A phenylalanine one residue from the end of the target, a SUKH-3 domain containing protein, offered a broad aromatic surface in a site rich in charged side chains. The starting design, a 64-residue helical minibinder, lay against it. Every structure and outcome described here came from computation, and none from a laboratory measurement.

Target sequence: MSWENEHPRREHPRREHPRSERPRRAQRKLEELRNALAGKARFEIHPLDIEEARRRYTEEGFEFTIALREFLEKYGEFTVTWSFRFGETFLTTSVAQTMDSAHSLPRSVRVFSTRIGRPVLLVGTATDTQEAVLLSDDGDVYLAGDAGIQRVANGFDNALRALVTGDWDKRFF

Starting binder sequence: MEELLEKVLEILSDPKLQNPKVQRIARIALRYYQQFDLEDEEIMKHLEAIMKKLMEEVEKVLKQ

The predicted pose of the binder on its target:
Amino acid sequence: MSWENEHPRREHPRREHPRSERPRRAQRKLEELRNALAGKARFEIHPLDIEEARRRYTEEGFEFTIALREFLEKYGEFTVTWSFRFGETFLTTSVAQTMDSAHSLPRSVRVFSTRIGRPVLLVGTATDTQEAVLLSDDGDVYLAGDAGIQRVANGFDNALRALVTGDWDKRFF
Amino acid sequence: MEELLEKVLEILSDPKLQNPKVQRIARIALRYYQQFDLEDEEIMKHLEAIMKKLMEEVEKVLKQ
């Protein structure tokens, strides 16, 4: 999806220190998702500081791989909230919240990776259940936690749409 | 079906069961009620497995 023309035709007055370089893919991809899920989910976008993200991951013992950097540059840090029949459900790619979640230990992620059978990246957490959001090297997205592991969809975009609409395979393995 | 939801809600609010692992499993079970058609037999099989795991953890906490 292409980014809407970056015409500063309306000054959305904000920030006194405009950044001269920001990840264009992150802005474009997330806006596509927000638009596609309008009326079904609410997105809160957080600032991305890639060096701070790297620091937080490495402090917790994770390797900050090229794949993880590319994920963050593509999607950024955000929180999405939705509801179905009752109650709100949350997912976040906030590095701070992810690193504070129940399964943000390299050992835990390795156990999940072994069960999945592929290398995975810890990219977020479901804040209501504190499940880990895992992205495998072939693009599958999983929720993993105390009840087991579920495969949501192939591709992170598809996974968010599936979670928000409820149209995904809920089997645990 | 409604019986299981009531059990989950009781566990979530029970002062003796504020154990983090119990609470996390209970919230996973609750998500099934929030998001799925529980008349689907396969969905119910998965929920029943979660409930079994939840009750095992509840027992561990109450025996301490």

That phenylalanine, target F172, touched binder I28 and Y32 on helix 2 and I50 on helix 3. Helix 2 also formed salt bridges, from R24 to target D146 and from R31 to target E131, and its far end met the target's F84–F86 loop.

## Mutant 1: K21E/R31E/Q34M

The predicted binding outlook for K21E/R31E/Q34M was strongly negative. On helix 2, K21 had grazed target D146, R31 had bonded to target E131 and Q150, and Q34 had rested against target F86. The mutant could not be placed reliably, perhaps because both charge reversals set acid against acid.

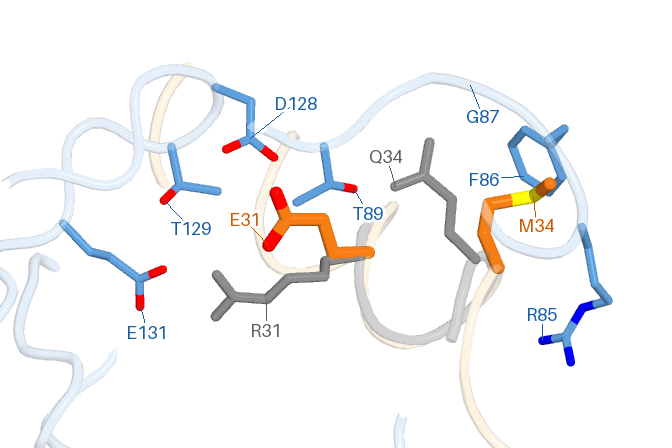
R31E and Q34M laid onto the earlier pose near target F86 and E131, with old side chains gray, new ones orange and target residues blue. Here and below, any dashes link polar atoms that lie close in one sampled model; a bond that most other predictions lack is treated as absent in the text.

## Mutant 2: R31K/Q34L/F36M

The binder with R31K/Q34L/F36M was a weaker predicted hit than the starting design, and its position was uncertain. Lysine kept the charge facing target E131 but lacked arginine's spread of hydrogen-bond donors. F36M removed a loop's aromatic ring from target W168 and K170. Either loss, or Q34L, may have mattered.

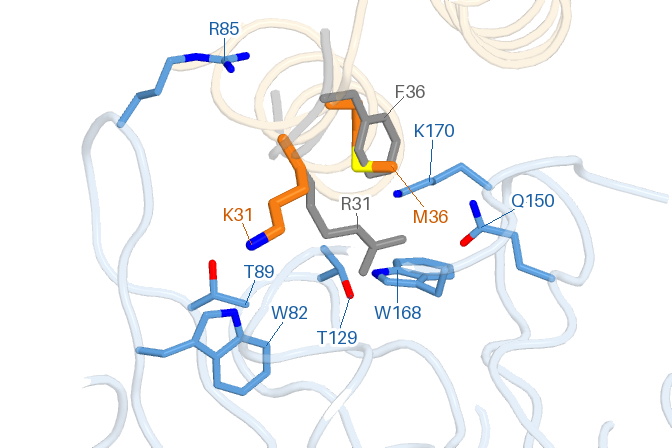
R31K and F36M laid onto the earlier pose near target Q150, W168 and K170.

## Mutant 3: I28E/E42D/H46N

With I28E/E42D/H46N adopted, the target was expected to be held far more tightly, and this became the best design so far. On helix 3, H46 had leaned on target R171, whereas N46 hydrogen-bonded to the backbone of target K170 and F172 and packed against F172. D42 now touched R171, where E42 had made no lasting contact.

On helix 2, I28 had nestled among target T129, E131, A147 and F172. E28 still touched T129 but sat near the like charges of E131 and D146, which hardly explained a gain. Binder R31 switched its hydrogen bond from target Q150 to T129, and binder Y32 lost its contacts with K170 and F172. The new N46 bonds were a plausible source of improvement, but no mutation was tested alone.

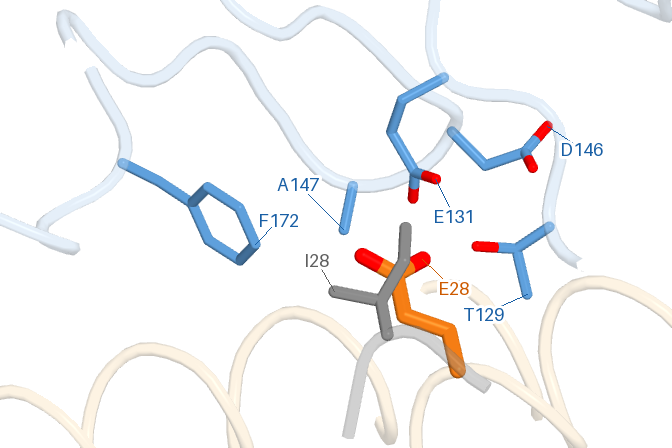
I28E among target T129, E131, D146, A147 and F172.

## Mutant 4: E28D/I50V

The E28D/I50V mutant was predicted to bind far less avidly than mutant 3, and no dependable pose emerged. Each side chain lost just one carbon, which may have loosened position 28 from target T129 and position 50 from target A147 and F172.

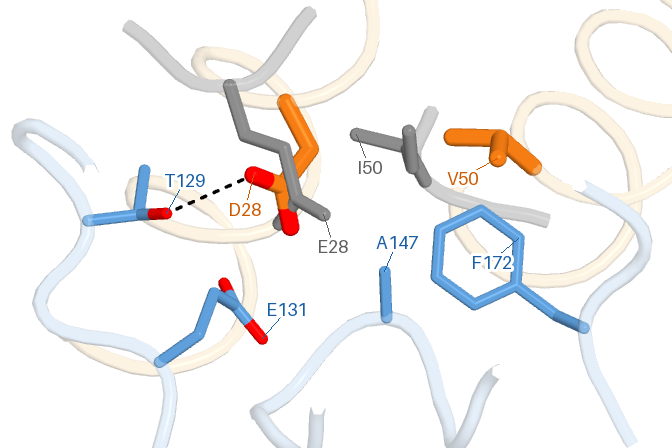
E28D and I50V beside target T129, E131, A147 and F172.

## Mutant 5: K21R/D42E/A49M

Modelled engagement of the target by K21R/D42E/A49M waned sharply. D42 had rested on target R171, while K21 and A49 had only brushed target D146 and F172, respectively. All three side chains grew, so crowding was possible, but there was no trustworthy structure to confirm it.

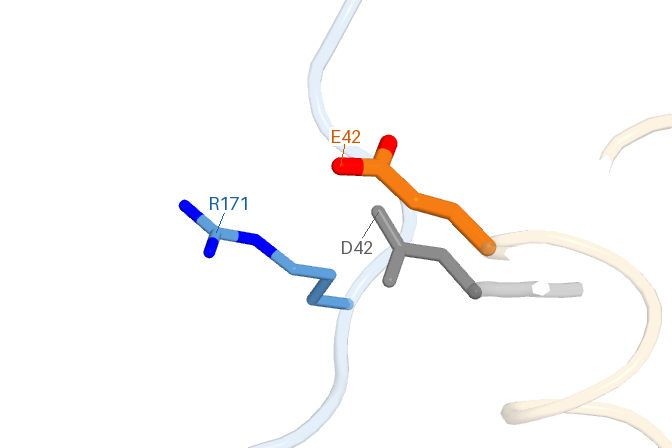
D42E next to target R171.

## Mutant 6: R24Q/R31N/Y33D

Relative to the best design so far, R24Q/R31N/Y33D was predicted to strongly disfavor complex formation. Neutral amides replaced the arginines paired with target D146 and E131, and an acid replaced Y33, which had skimmed target R85. Losing both salt bridges was a likely reason that no clear binding mode appeared.

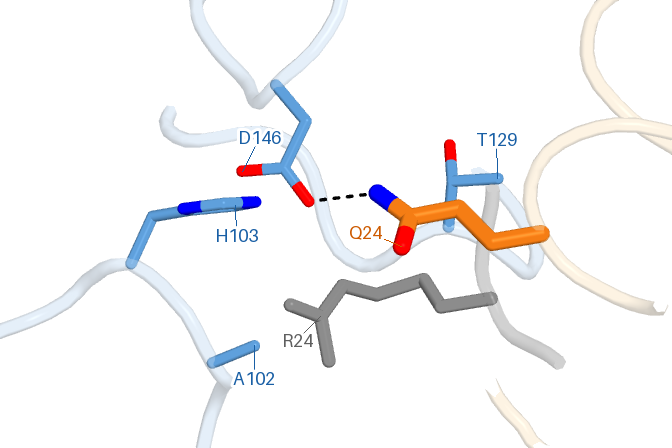
R24Q near target A102, H103, T129 and D146.

## Mutant 7: I25N/F36M/I43K

For I25N/F36M/I43K, the computed binding outlook was much poorer, with the placement unresolved. Binder I25 had packed against target D146, and F36 and I43 against target K170. A lysine's long carbon chain suits nonpolar neighbors, so the mutant may have traded useful packing for repulsion between K43 and K170.

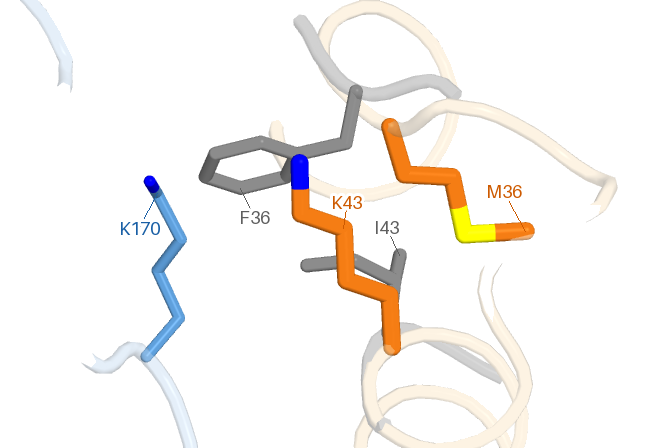
F36M and I43K laid onto the earlier pose beside target K170.

## Mutant 8: R24K/I43N

R24K/I43N gave a far weaker predicted hit than the best design so far. Besides pairing with target D146, R24 had lain against target A102 and T129, a fit that lysine might not reproduce. I43N again made a neighbor of target K170 polar. The mutant had no convincing pose, and the two effects could not be separated.

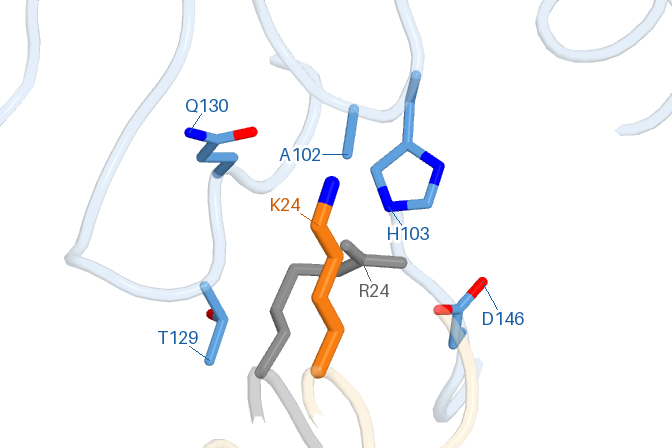
R24K near target A102, T129 and D146.

## Mutant 9: L4I/N19D

Adopting L4I/N19D was expected to tighten the hold on the target, and both mutations joined those of mutant 3 in the best design so far. Neither position 4 in helix 1 nor position 19 in the following loop touched the target steadily, before or after. Contacts therefore did not explain the gain, though an effect on the binder's own fold was conceivable.

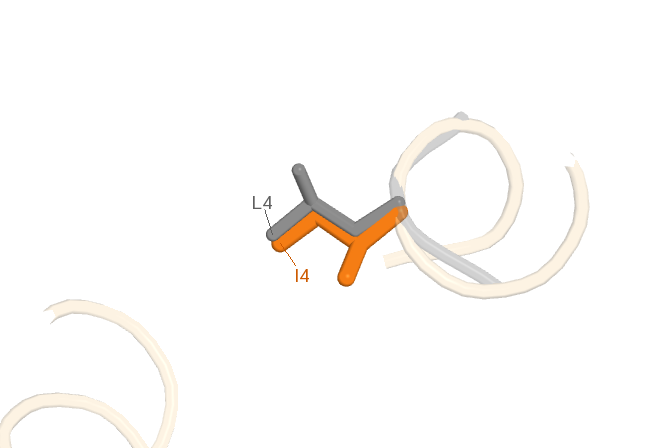
L4I, with no target residue close enough to be drawn.

## Mutant 10: R24I/I25L/A49F

The R24I/I25L/A49F mutant was expected to bind much less avidly than mutant 9, and its orientation remained unclear. Isoleucine could not replace the R24 salt bridge to target D146, and L25 changed the shape beside that same aspartate. A49, by now packed against target F172, may have had no room to grow a ring.

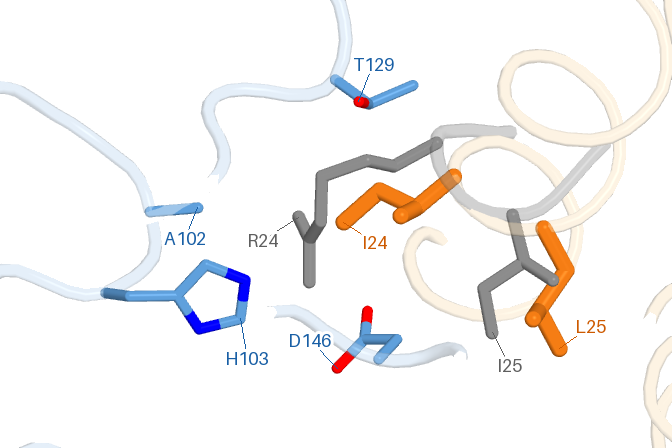
R24I and I25L near target A102, T129 and D146.

## Mutant 11: L5I/N46Q/E56K

Predicted engagement fell steeply with L5I/N46Q/E56K, leaving no reliable complex. Binder L5 and E56 had made no steady target contact, so suspicion fell on N46Q. Glutamine carries the same amide one carbon farther out, possibly too far to meet the backbone of target K170 and F172 properly.

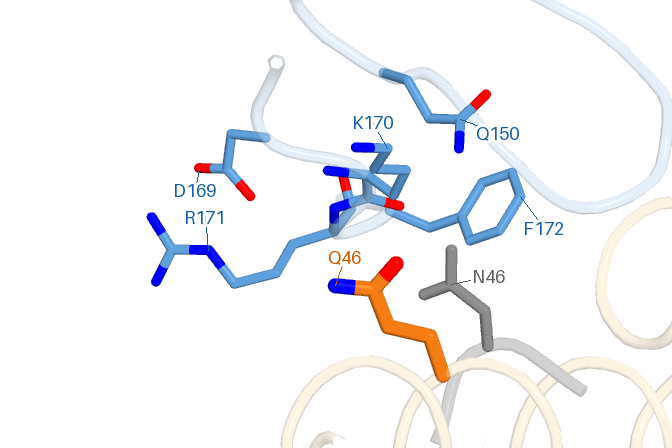
N46Q beside target K170, R171 and F172.

## Mutant 12: Q34R/I43L

In the modelling, Q34R/I43L seemed to heavily disfavor complex formation, and no firm pose resulted. Q34 had packed on target F86 and shared a backbone hydrogen bond with it. Arginine may have put unwelcome charge near target R85, or leucine's different branching may have spoiled the fit against target K170.

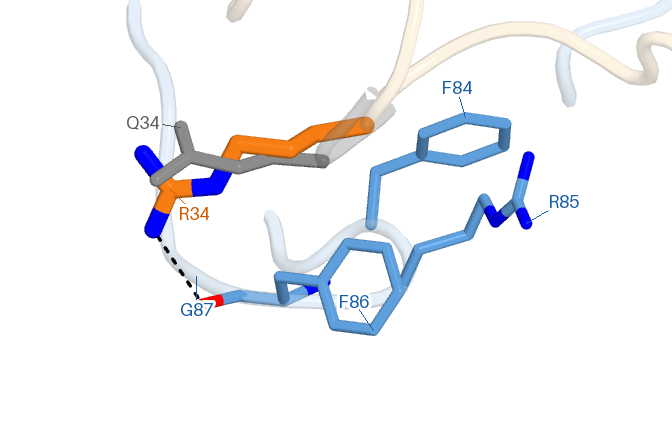
Q34R beside target F84, R85, F86 and G87.

## Mutant 13: R24Y/D42W

The predicted outlook for R24Y/D42W was very unfavorable. R24 had faced the target's acidic D146, and D42 its basic R171. Bulky aromatic rings removed both complementary charges, which may be why the binder found no well-defined position.

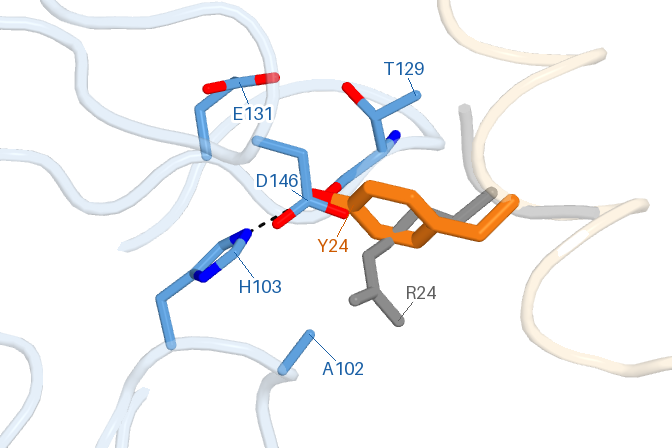
R24Y near target A102, T129, E131 and D146.

## Mutant 14: E28W/Q35V/L38I

Had E28W/Q35V/L38I been adopted, the predicted hold would have been far weaker. Yet W28 removed the close like charges of E28 and packed widely, on target T129, E131, G145, D146, A147 and F172. V35 kept the contact with target F84, and loop position 38 still had no steady partner.

Binder R27 gained a salt bridge to target D128, while Q34 lost its backbone bond to target F86. That loss, or covering target acids with a large ring, may have been costly. Broader contact did not make a better design.

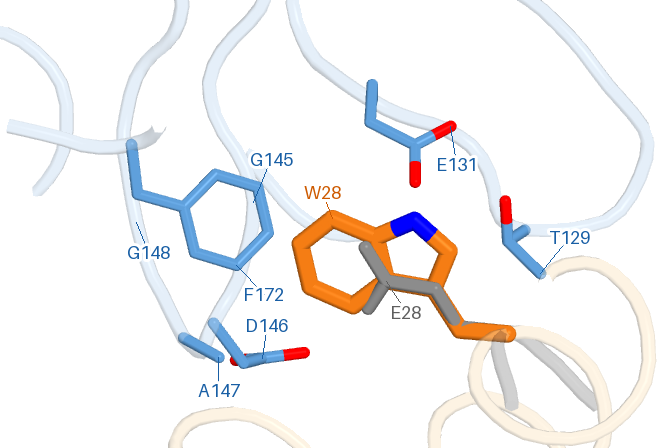
E28W among target T129, E131, D146, A147 and F172.

## Mutant 15: Q34M/Q35S/N46Q

The Q34M/Q35S/N46Q mutant was computed to bind far less avidly than the best design so far, and could not be positioned with confidence. It altered both glutamines lying against target F86 and F84. It also lengthened N46, echoing mutant 11, although the accompanying mutations again prevented firm blame.

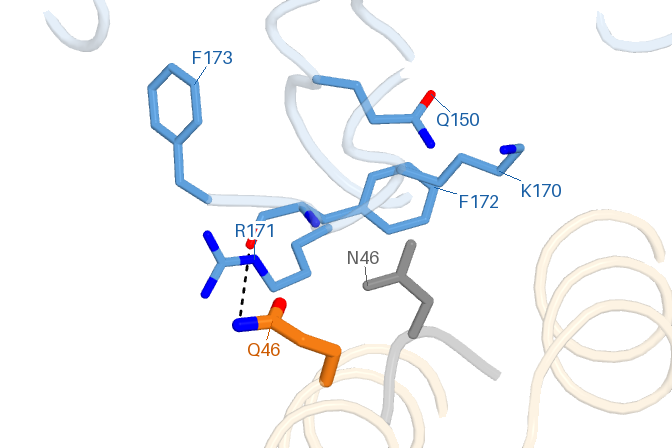
N46Q near target Q150, K170, R171 and F172.

## Mutant 16: R31Y/Y33L/Q34L

Modelled engagement by R31Y/Y33L/Q34L dropped greatly. R31 had packed on target T127, hydrogen-bonded to T129 and paired with E131, whereas Y31 only rested on target F84. L33 lost a glancing contact with target F86, and L34 merely brushed that loop, without the backbone bond. Binder Q35 gained packing on F86, but A49 left target F172. Specific polar bonds had apparently given way to less useful packing.

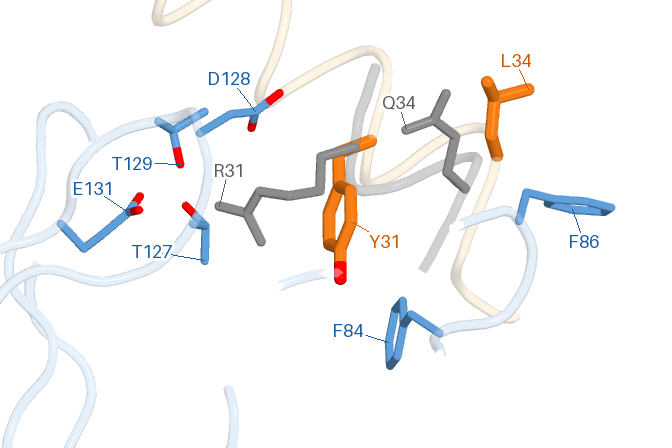
R31Y and Q34L near target F84, F86, T129 and E131.

## The final design and what the target favored

The best design overall was mutant 9, which carried L4I/N19D/I28E/E42D/H46N. Its interface was confidently modelled, and it was predicted to bind far better than the start.

Final binder sequence: MEEILEKVLEILSDPKLQDPKVQRIAREALRYYQQFDLEDEDIMKNLEAIMKKLMEEVEKVLKQ

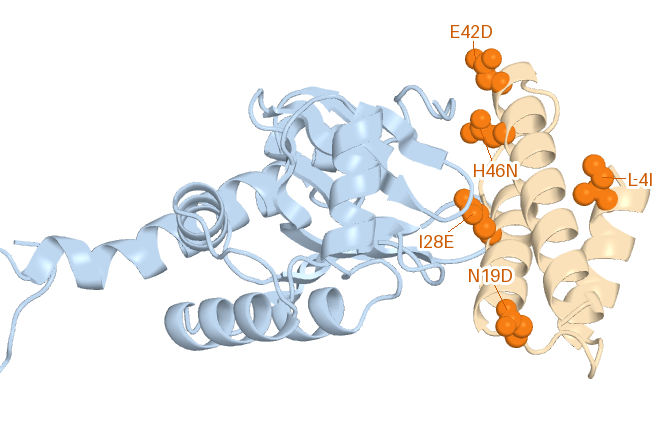
The final complex, with the target pale blue, the binder pale orange and the side chains that differ from the start as orange spheres.

Because mutations always came in groups, preferences at single positions remained inferences. On helix 2, the predictions favored arginines at 24 and 31 to meet target D146 and E131, isoleucine at 25, and glutamines at 34 and 35 along the target's F84–F86 loop. Against the target's tail, they favored a short amide at 46 to bond with the backbone, F36 and I43 on target K170, D42 beside target R171, and a small A49 and a nonpolar I50 on target F172. Binder E28, I4 and D19 belonged to the favored design for reasons the contacts left open.

The predictions argued against replacing either arginine, even with lysine, and against large rings at 28, 42 or 49. They also gave no reason to assume that conservative swaps were safe at this interface, since E28D, I43L, N46Q and I50V each appeared in much poorer designs.